# Designing a minibinder for a Methanosarcinaceae metallophosphoesterase

An arginine on a loop of the target, a metallophosphoesterase from Methanosarcinaceae, meets acidic, aromatic and amide side chains from our 75-residue minibinder. Arginine can keep such varied company because its tip is positively charged, flat and rich in hydrogen-bond donors. Nobody has measured binding here: both the structures and the outcomes are computed predictions.

Target sequence: MPDLRRFTELLDTAYELFNREEAVVYLNDPDVMFIGDIHGNLKALDLLLEFKESSGFETVVLLGDYVDRGRNSIAVLSTLFELKIVEPENIVLLRGNHESQEMNLRYGFYQELDLSDELLEAVNIVFEQLPVAAIVNKNIFCVHGGIPGTVAINEISKKDSFEYLWNDPSMKAGMSQSIRGIRPRCFGRDILSGFLQKNGLSLMIRGHSALKQGYKWWFGKDLLSLFSTPKYCGYHNKGAFATLRKDEIDIHTFGPSTYNEQYSLLSNLNELPEW

Starting binder: MERIRLNLDEEEQVKFFDGFYFDLTALSLERAEEAFRQFMERYGEEMARDFAEFFGENLRDVSPELYEIIRRLLR

Here is the predicted structure of the unmutated complex.
């Protein structure tokens, strides 16, 4: 049983930190680590944080989806909130679509909270204050899902964030319907290009999609999708994360090592820890 | 019933299954069982087995009764 007392004590402090952050957080750091969906996978998170420390990355952008599906969501959140409290300027926790009550009721987190309506409400009050996006070095836009159109950055708000948390890229031009449901949409290359140009940006980094190799480049190199939880449910996928250093994006993959995979040779640290 | 063949790659199939998972877990057991039967009829038994293999552990945690119903239907 995770320590619910410690977790509960973190919520008030975490709320105050996130409440002070705007919907869009600005970072200026030549060395940044980008982490996609964790989904209650404490083992994956521990590996990612070990890499952060051993490789000297102080600034980390986590793209959302910390809870649900996996069974260690409370431990994952406690770890991330503690890290945010200690290093509030260096750690950015973006909101994913799983940082919402509707998802938590259906995808496992509520069960971890021992079906406590009070805890579920309390943690979702914190989730509502998470920033929606980050801009790194005036150049890289980070968001969990995507964009609702060619909007200006100042239109992004915490209160009206659904599509930023839920949207996906598509090869189809324009905005189109998503296979995820009625409200989510897909955005094509033209929409992304317009958004990047309008806002003086050159790259979007997002999470939200489980990917066989843990990552995928879209639209040339205009969009990077990351998924940091290997073996997502019944999917035999790798986890991946990215690093920015000396203006270069490097991609690192881990688990599962037992499947015949076409490794990306983009990472010279592509050997996986024991998994 | 008309069988529908979806031309989905693996990543699209995960999203499709996530959507169906959400629908199932939002329904009462009786309505969820019917929805699963309709899914089997519409998309085929193999697709339904893939769904169950994909999300079975998570579904067992969230709704053990629905999980057992689905296992029975796929026997």
């Amino acid at each position: 049983m995770p320590d619910l007392r410690r977790f509960t004590e973190l919520l008030d402090t975490a709320y105050e930190l996130f409440n002070r952050e705007e919907a869009v957080v600005y970072l200026n750091d030549p060395d940044v680590m980008f982490i996609g969906d964790i989904h209650g996978n404490l083992k994956a998170l521990d590996l990612l944080l070990e890499f952060k420390e051993s490789s000297g990355f102080e600034t980390v952008v986590l793209l959302g989806d910390y809870v649900d599906r996996g069974r260690n969501s409370i431990a994952v959140l406690s770890t991330l909130f503690e890290l945010k409290i200690v290093e509030p300027e260096n750690i950015v926790l973006l909101r994913g679509n799983h940082e919402s009550q509707e998802m938590n009721l259906r995808y496992g987190f509520y069960q971890e909270l021992d079906l406590s309506d009070e805890l579920l409400e309390a943690v979702n009050i914190v989730f509502e204050q998470l920033p929606v996006a980050a801009i790194v070095n005036k150049n890289i836009f980070c968001v969990h899902g995507g964009i609702p159109g060619t909007v200006a950055i100042n239109e992004i708000s915490k209160k009206d964030s659904f599509e930023y948390l839920w949207n996906d890229p598509s090869m189809k031009a324009g905005m189109s319907q998503s296979i995820r449901g009625i409200r989510p949409r897909c955005f094509g290359r033209d929409i992304l290009s317009g958004f990047l140009q309008k806002n003086g940006l050159s790259l979007m980094i997002r999470g939200h999609s489980a990917l066989k190799q843990g990552y995928k480049w879209w639209f040339g190199k205009d969009l990077l999708s990351l998924f940091s939880t290997p073996k997502y449910c019944g999917y035999h996928n790798k986890g991946a994360f990215a690093t920015l250093r000396k203006d270069e994006i490097d991609i690192h993959t881990f688990g599962p090592s037992t499947y015949n995979e076409q490794y990306s040779l983009l990472s010279n640290l592509n050997e996986l820890p024991e998994w | 019933m008309e069988r529908i063949r979806l031309n989905l790659d693996e990543e699209e199939q995960v999203k499709f299954f996530d959507g169906f998972y959400f629908d199932l877990t939002a329904l009462s057991l009786e309505r969820a069982e019917e929805a699963f039967r309709q899914f089997m009829e519409r998309y085929g038994e193999e697709m339904a087995r893939d769904f169950a293999e994909f999300f079975g552990e998570n579904l067992r945690d969230v709704s053990p009764e629905l999980y057992e119903i689905i296992r029975r239907l796929l026997r």

That arginine is the target's R69. Helix 1 of the binder passes it, touching target L211, Y232 and Y235 toward one end and R106 and Y107 toward the other. Helix 3 meets the target loop around C233, while helix 4 reaches R69, R71 and R106. Every residue named below with a number of 69 or higher belongs to the target, and the rest belong to the binder.

## V62Y

Binder V62, in helix 4, rests against target R106. This variant replaces the small, branched valine with tyrosine. In a word, the prediction for V62Y against the starting design is worse.

Y62 still rests on R106 and finds no new partner. Binder N58 now hydrogen-bonds to the backbone of R69 instead of its side chain, and although F54 gains Y232, L8 and F16 lose I179. The larger ring may shift how the binder sits. We keep the starting design.

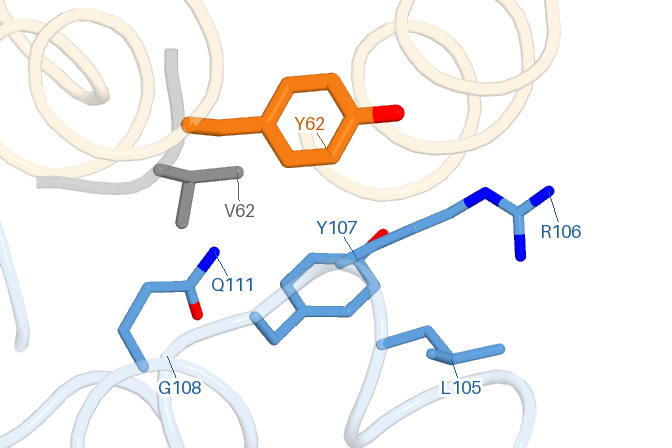
V62Y, with the old side chain in gray, the new one in orange, and target residues including R106, Y107 and Q111 in blue. The close-ups each come from a single predicted structure, whose polar contacts are dashed; some don't hold up in repeat predictions, and the text doesn't count them.

## F16A/D61E

Binder F16, in helix 1, lies against target I179, and D61, in helix 4, forms a salt bridge with target R71. Introducing F16A/D61E is predicted to lower binding relative to the starting design.

A16 hardly reaches I179. E61 keeps its charge but loses the salt bridge, only grazing G108 and Q111. Packing of L8 on I179 and K15 on D168 also disappears. Either mutation could be responsible, and neither is kept.

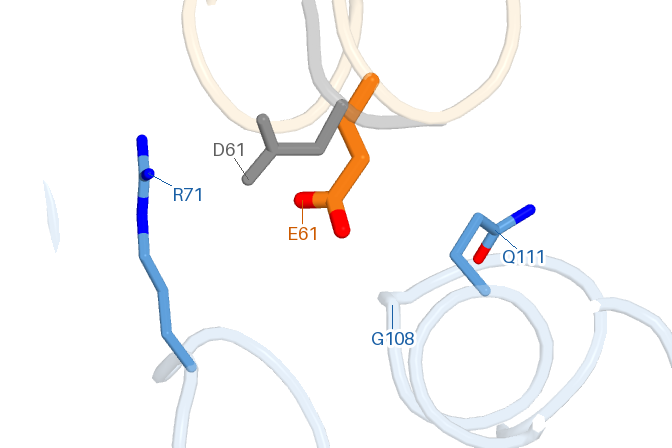
D61E beside target R71, G108 and Q111.

## T25Y

Binder T25, in helix 1, also touches target R106. The computed effect of T25Y on binding, judged against the best design so far, is a large reduction.

Y25 maintains that contact, but elsewhere L8 leaves I179, F55 leaves C233, and N58 stops packing against R69. As at position 62, extra bulk beside R106 seems to disturb distant contacts. Threonine stays.

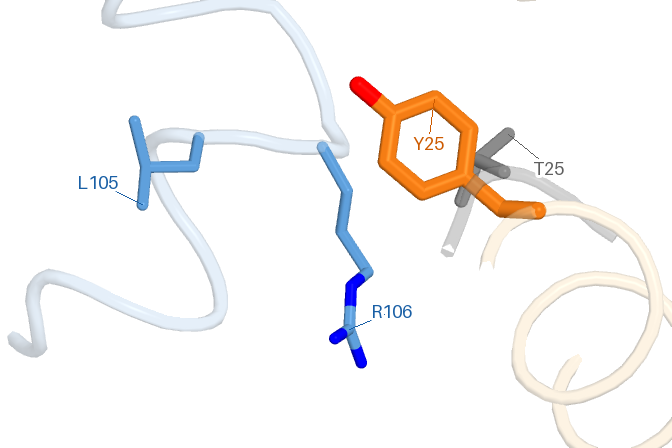
T25Y with target L105 and R106.

## D18Y/F55W

Binder D18, in helix 1, makes a salt bridge with target R69 and a backbone hydrogen bond to Y107. F55, in helix 3, lies against R69 and C233. With D18Y/F55W both positions grow larger, and predicted affinity falls sharply.

The variant cannot be placed reliably on the target, so there are no new contacts to interpret. Lost charge and crowding around R69 are both plausible causes. We discard the pair.

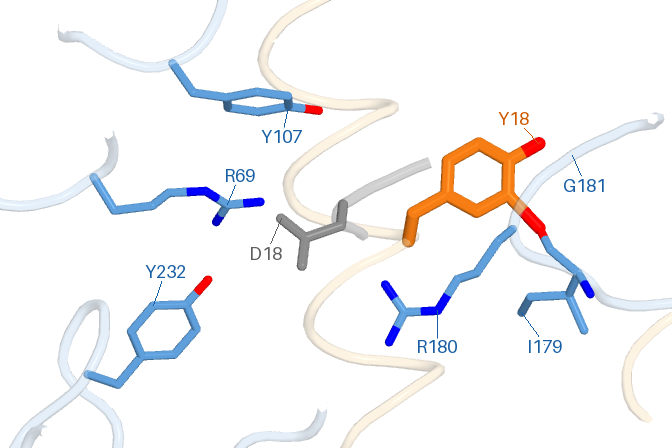
D18Y among target residues including R69, Y107, R180 and Y232.

## D18M/A26D

Here methionine replaces binder D18, the salt-bridge partner of R69, and aspartate replaces A26, which only brushes target R106 from farther along helix 1. Judged against the best design so far, this variant's modelled hold on the target is far looser.

Again no dependable bound arrangement emerges. An acid near R106 apparently cannot stand in for the one removed, and it might do harm of its own. Both mutations are dropped.

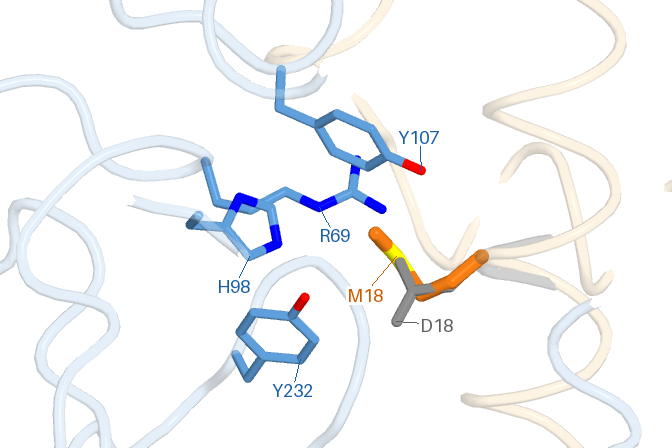
D18M, with the variant overlaid on the earlier design's pose, near target R69, H98, Y107 and Y232.

## D18A

This variant changes only binder D18, trimming the side chain that pairs with R69 to a methyl group. Relative to the best design so far, D18A is expected to bind far worse.

A18 retains the backbone hydrogen bond to Y107 but cannot form a salt bridge. K15 also loses its packing on D168, and N58 its hydrogen bond to the Y107 backbone. Since alanine adds no bulk, we can infer that the acidic group itself matters in this arginine-rich region. The starting design stands.

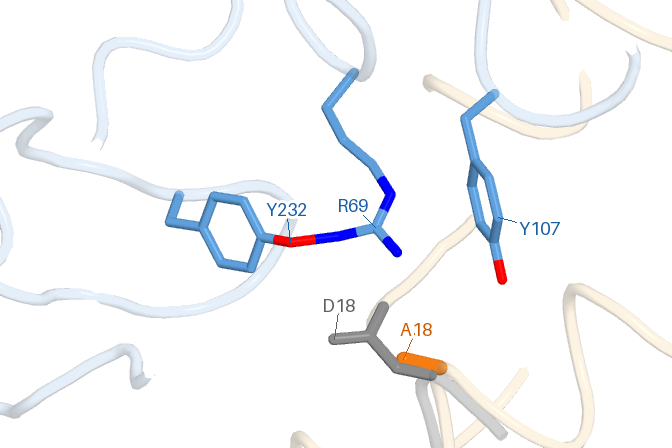
D18A with target R69, Y107 and Y232.

## E11F/F22I

Both mutations lie in helix 1. Binder E11 touches target L211, while the ring of F22 spreads across E102, M103, R106 and Y107. Summed up briefly, the prediction for E11F/F22I is far worse than for the best design so far.

The binder's placement is too uncertain for contacts to explain this. Isoleucine may cover the target helix poorly, or phenylalanine may fit badly beside L211. Neither goes forward.

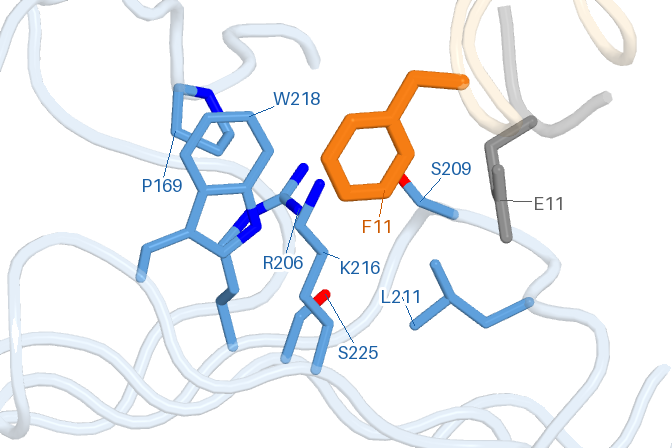
E11F among target residues including S209, L211, K216 and W218.

## Y21H

Binder Y21, in helix 1, sits against target R69 and Y107 and hydrogen-bonds to the backbone of R106. Introducing Y21H is predicted to raise binding above that of the starting design.

H21 preserves those interactions and adds a hydrogen bond to R69. Binder A26 now settles against R106, and V62 against Q111. Histidine's compact ring can both donate and accept a hydrogen bond, which probably suits a spot between a backbone carbonyl and an arginine. The Y21H variant becomes the best design so far.

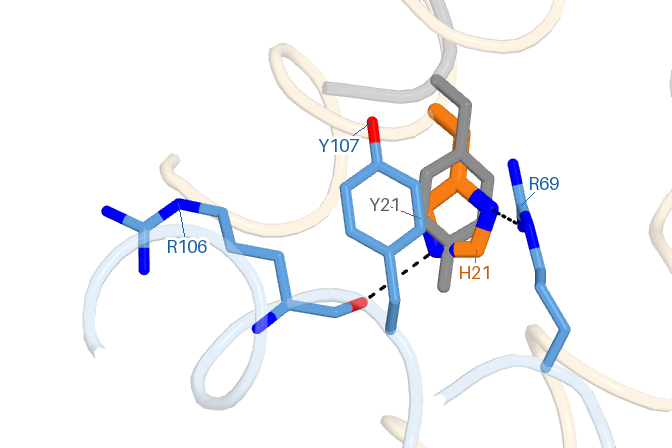
Y21H with target R69, R106 and Y107.

## F22Y/V62D

In the Y21H design, binder F22 contacts target E102, R106 and Y107, while V62 contacts R106, Y107 and Q111. The predicted effect of F22Y/V62D, judged against that design, is a large reduction in binding.

Y22 remains well packed and hydrogen-bonds to E102, but D62 scarcely meets the target. Despite some gains elsewhere, H21 loses its packing on R69 and its bond to the R106 backbone. Replacing valine's nonpolar surface with a charge is a plausible cause, though the tyrosine may contribute. We keep F22 and V62.

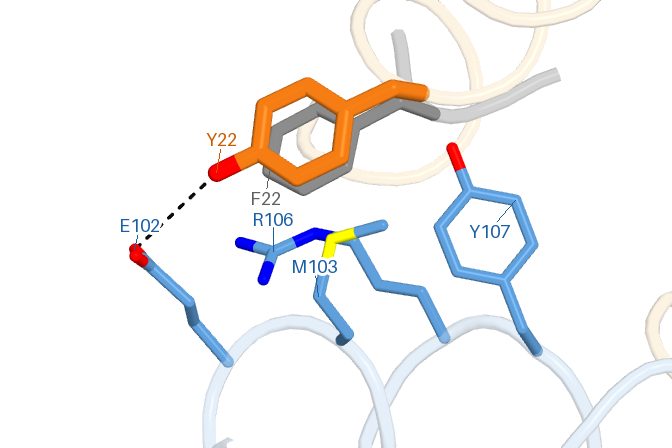
F22Y with target E102, M103, R106 and Y107.

## E11D/F55E

Binder E11 now touches target L211 and forms a salt bridge with K216, while F55 lies against R69 and C233. Modified through E11D/F55E, the binder rises greatly in predicted affinity over the Y21H design.

The shorter D11 gives up K216, stays on L211, and hydrogen-bonds to Y235 and the backbone of K212. E55 exchanges aromatic packing for a salt bridge with R69. V14 and D18 gain contact with Y232, although some other interactions, including E10's hydrogen bond to Y235, disappear. Both the new hydrogen bonds and the new charge pair could help, and we cannot divide the credit. Both mutations join Y21H in the best design so far.

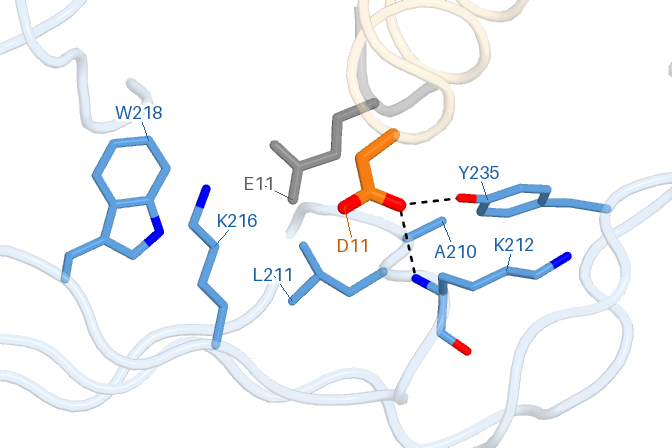
E11D among target residues including L211, K212, K216 and Y235.

## E10D

Binder E10, in helix 1, leans on target Y235. Aspartate has the same charge but is one methylene shorter. Judged against the best design so far, the E10D variant's computed hold is much looser.

D10 only skims K212 and Y235, and its neighbour D11 loses its interactions with L211, K212 and Y235. Binder R60 also comes close to the like-charged target R71. Glutamate's reach appears to keep this end of the helix seated, so E10 stays.

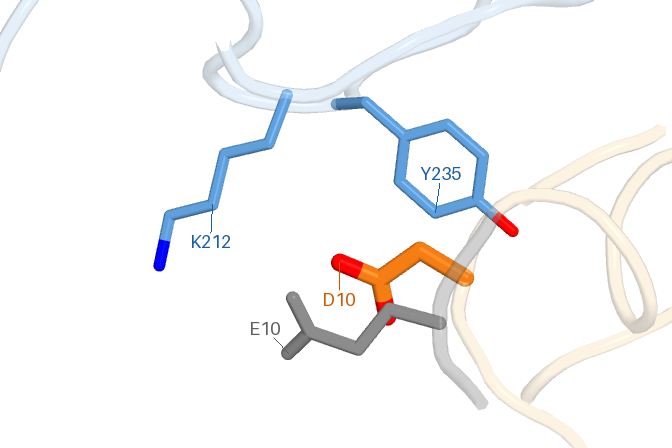
E10D beside target K212 and Y235.

## Q38S

Binder Q38, in helix 2, has no persistent contact with the target. Relative to the best design so far, Q38S is expected to bind about the same.

Serine makes no lasting contact either, which probably explains the indifference. The mutation is not carried forward.

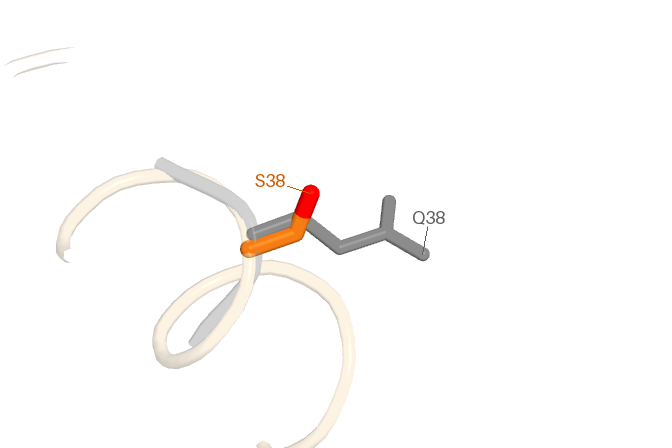
Q38S, with no target residue near enough to be drawn.

## D18E

Binder D18 now pairs with target R69, makes its backbone bond to Y107, and both touches and hydrogen-bonds to Y232. Glutamate lengthens this acid. In a word, the predicted effect of D18E is neutral.

E18 keeps the Y107 and Y232 interactions but forms its salt bridge with R180 instead of R69, while H21 stops packing on R69. One charge pair seems to compensate for the other, perhaps more easily now that E55 also engages R69. With no clear gain, we retain D18.

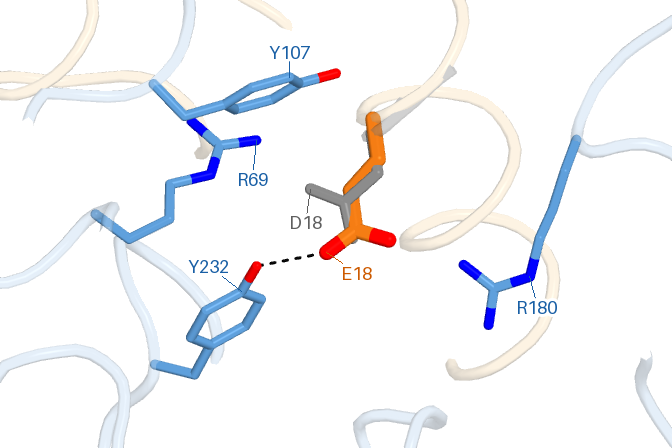
D18E with target R69, Y107, R180 and Y232.

## E10D/D18E

This variant shortens binder E10, which rests on target Y235, and lengthens D18, which engages R69, Y107 and Y232. Introducing E10D/D18E is predicted to lower binding greatly compared with the best design so far.

No reliable complex emerges. The single mutations point to E10D as the likelier cause, with the longer acid at position 18 unable to rescue it. Neither is kept.

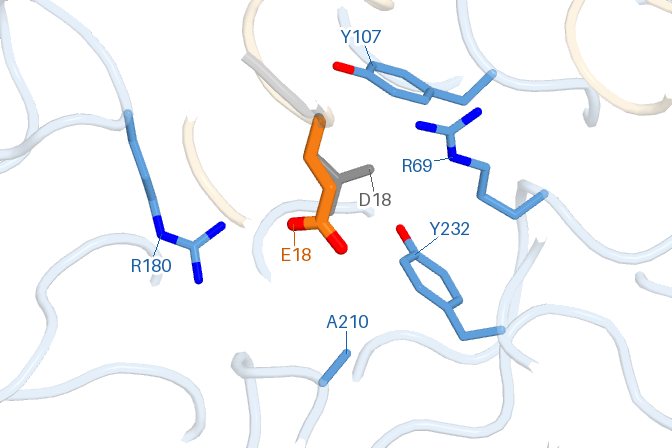
D18E, with the variant overlaid on the earlier design's pose, near target residues including R69, Y107, R180 and Y232.

## What this target wants

The best design overall is E11D/Y21H/F55E. It is predicted to bind far better than the start, and its interface is modelled with confidence.

Final binder: MERIRLNLDEDEQVKFFDGFHFDLTALSLERAEEAFRQFMERYGEEMARDFAEFEGENLRDVSPELYEIIRRLLR

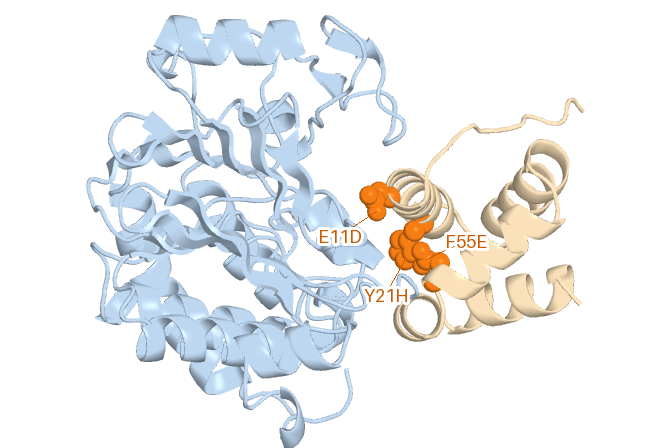
The whole final complex, with the target in pale blue, the binder in pale orange and the E11D/Y21H/F55E side chains as orange spheres.

The predictions favor surrounding target R69 with acidic and hydrogen-bonding partners: an acid of either length at binder position 18, histidine at 21, and glutamate at 55. Near target L211, K212 and Y235, they favor a long acid at 10 and a short one at 11, although D11 and E55 are supported only as a pair.

The rest of the modelled interface combines packing with salt bridges. Binder F22 covers the target helix from E102 to Y107, V14 and F54 meet Y232 and Y235, and L8 and F16 rest on I179. K15 pairs with D168, and E57 and D61 with R71. None of these positions is mutated alone, so their exact requirements remain open.

Beside target R106, the predictions prefer compact threonine at 25 and valine at 62 to tyrosine. They also argue against removing the charge at 18 or shortening the side chain at 10.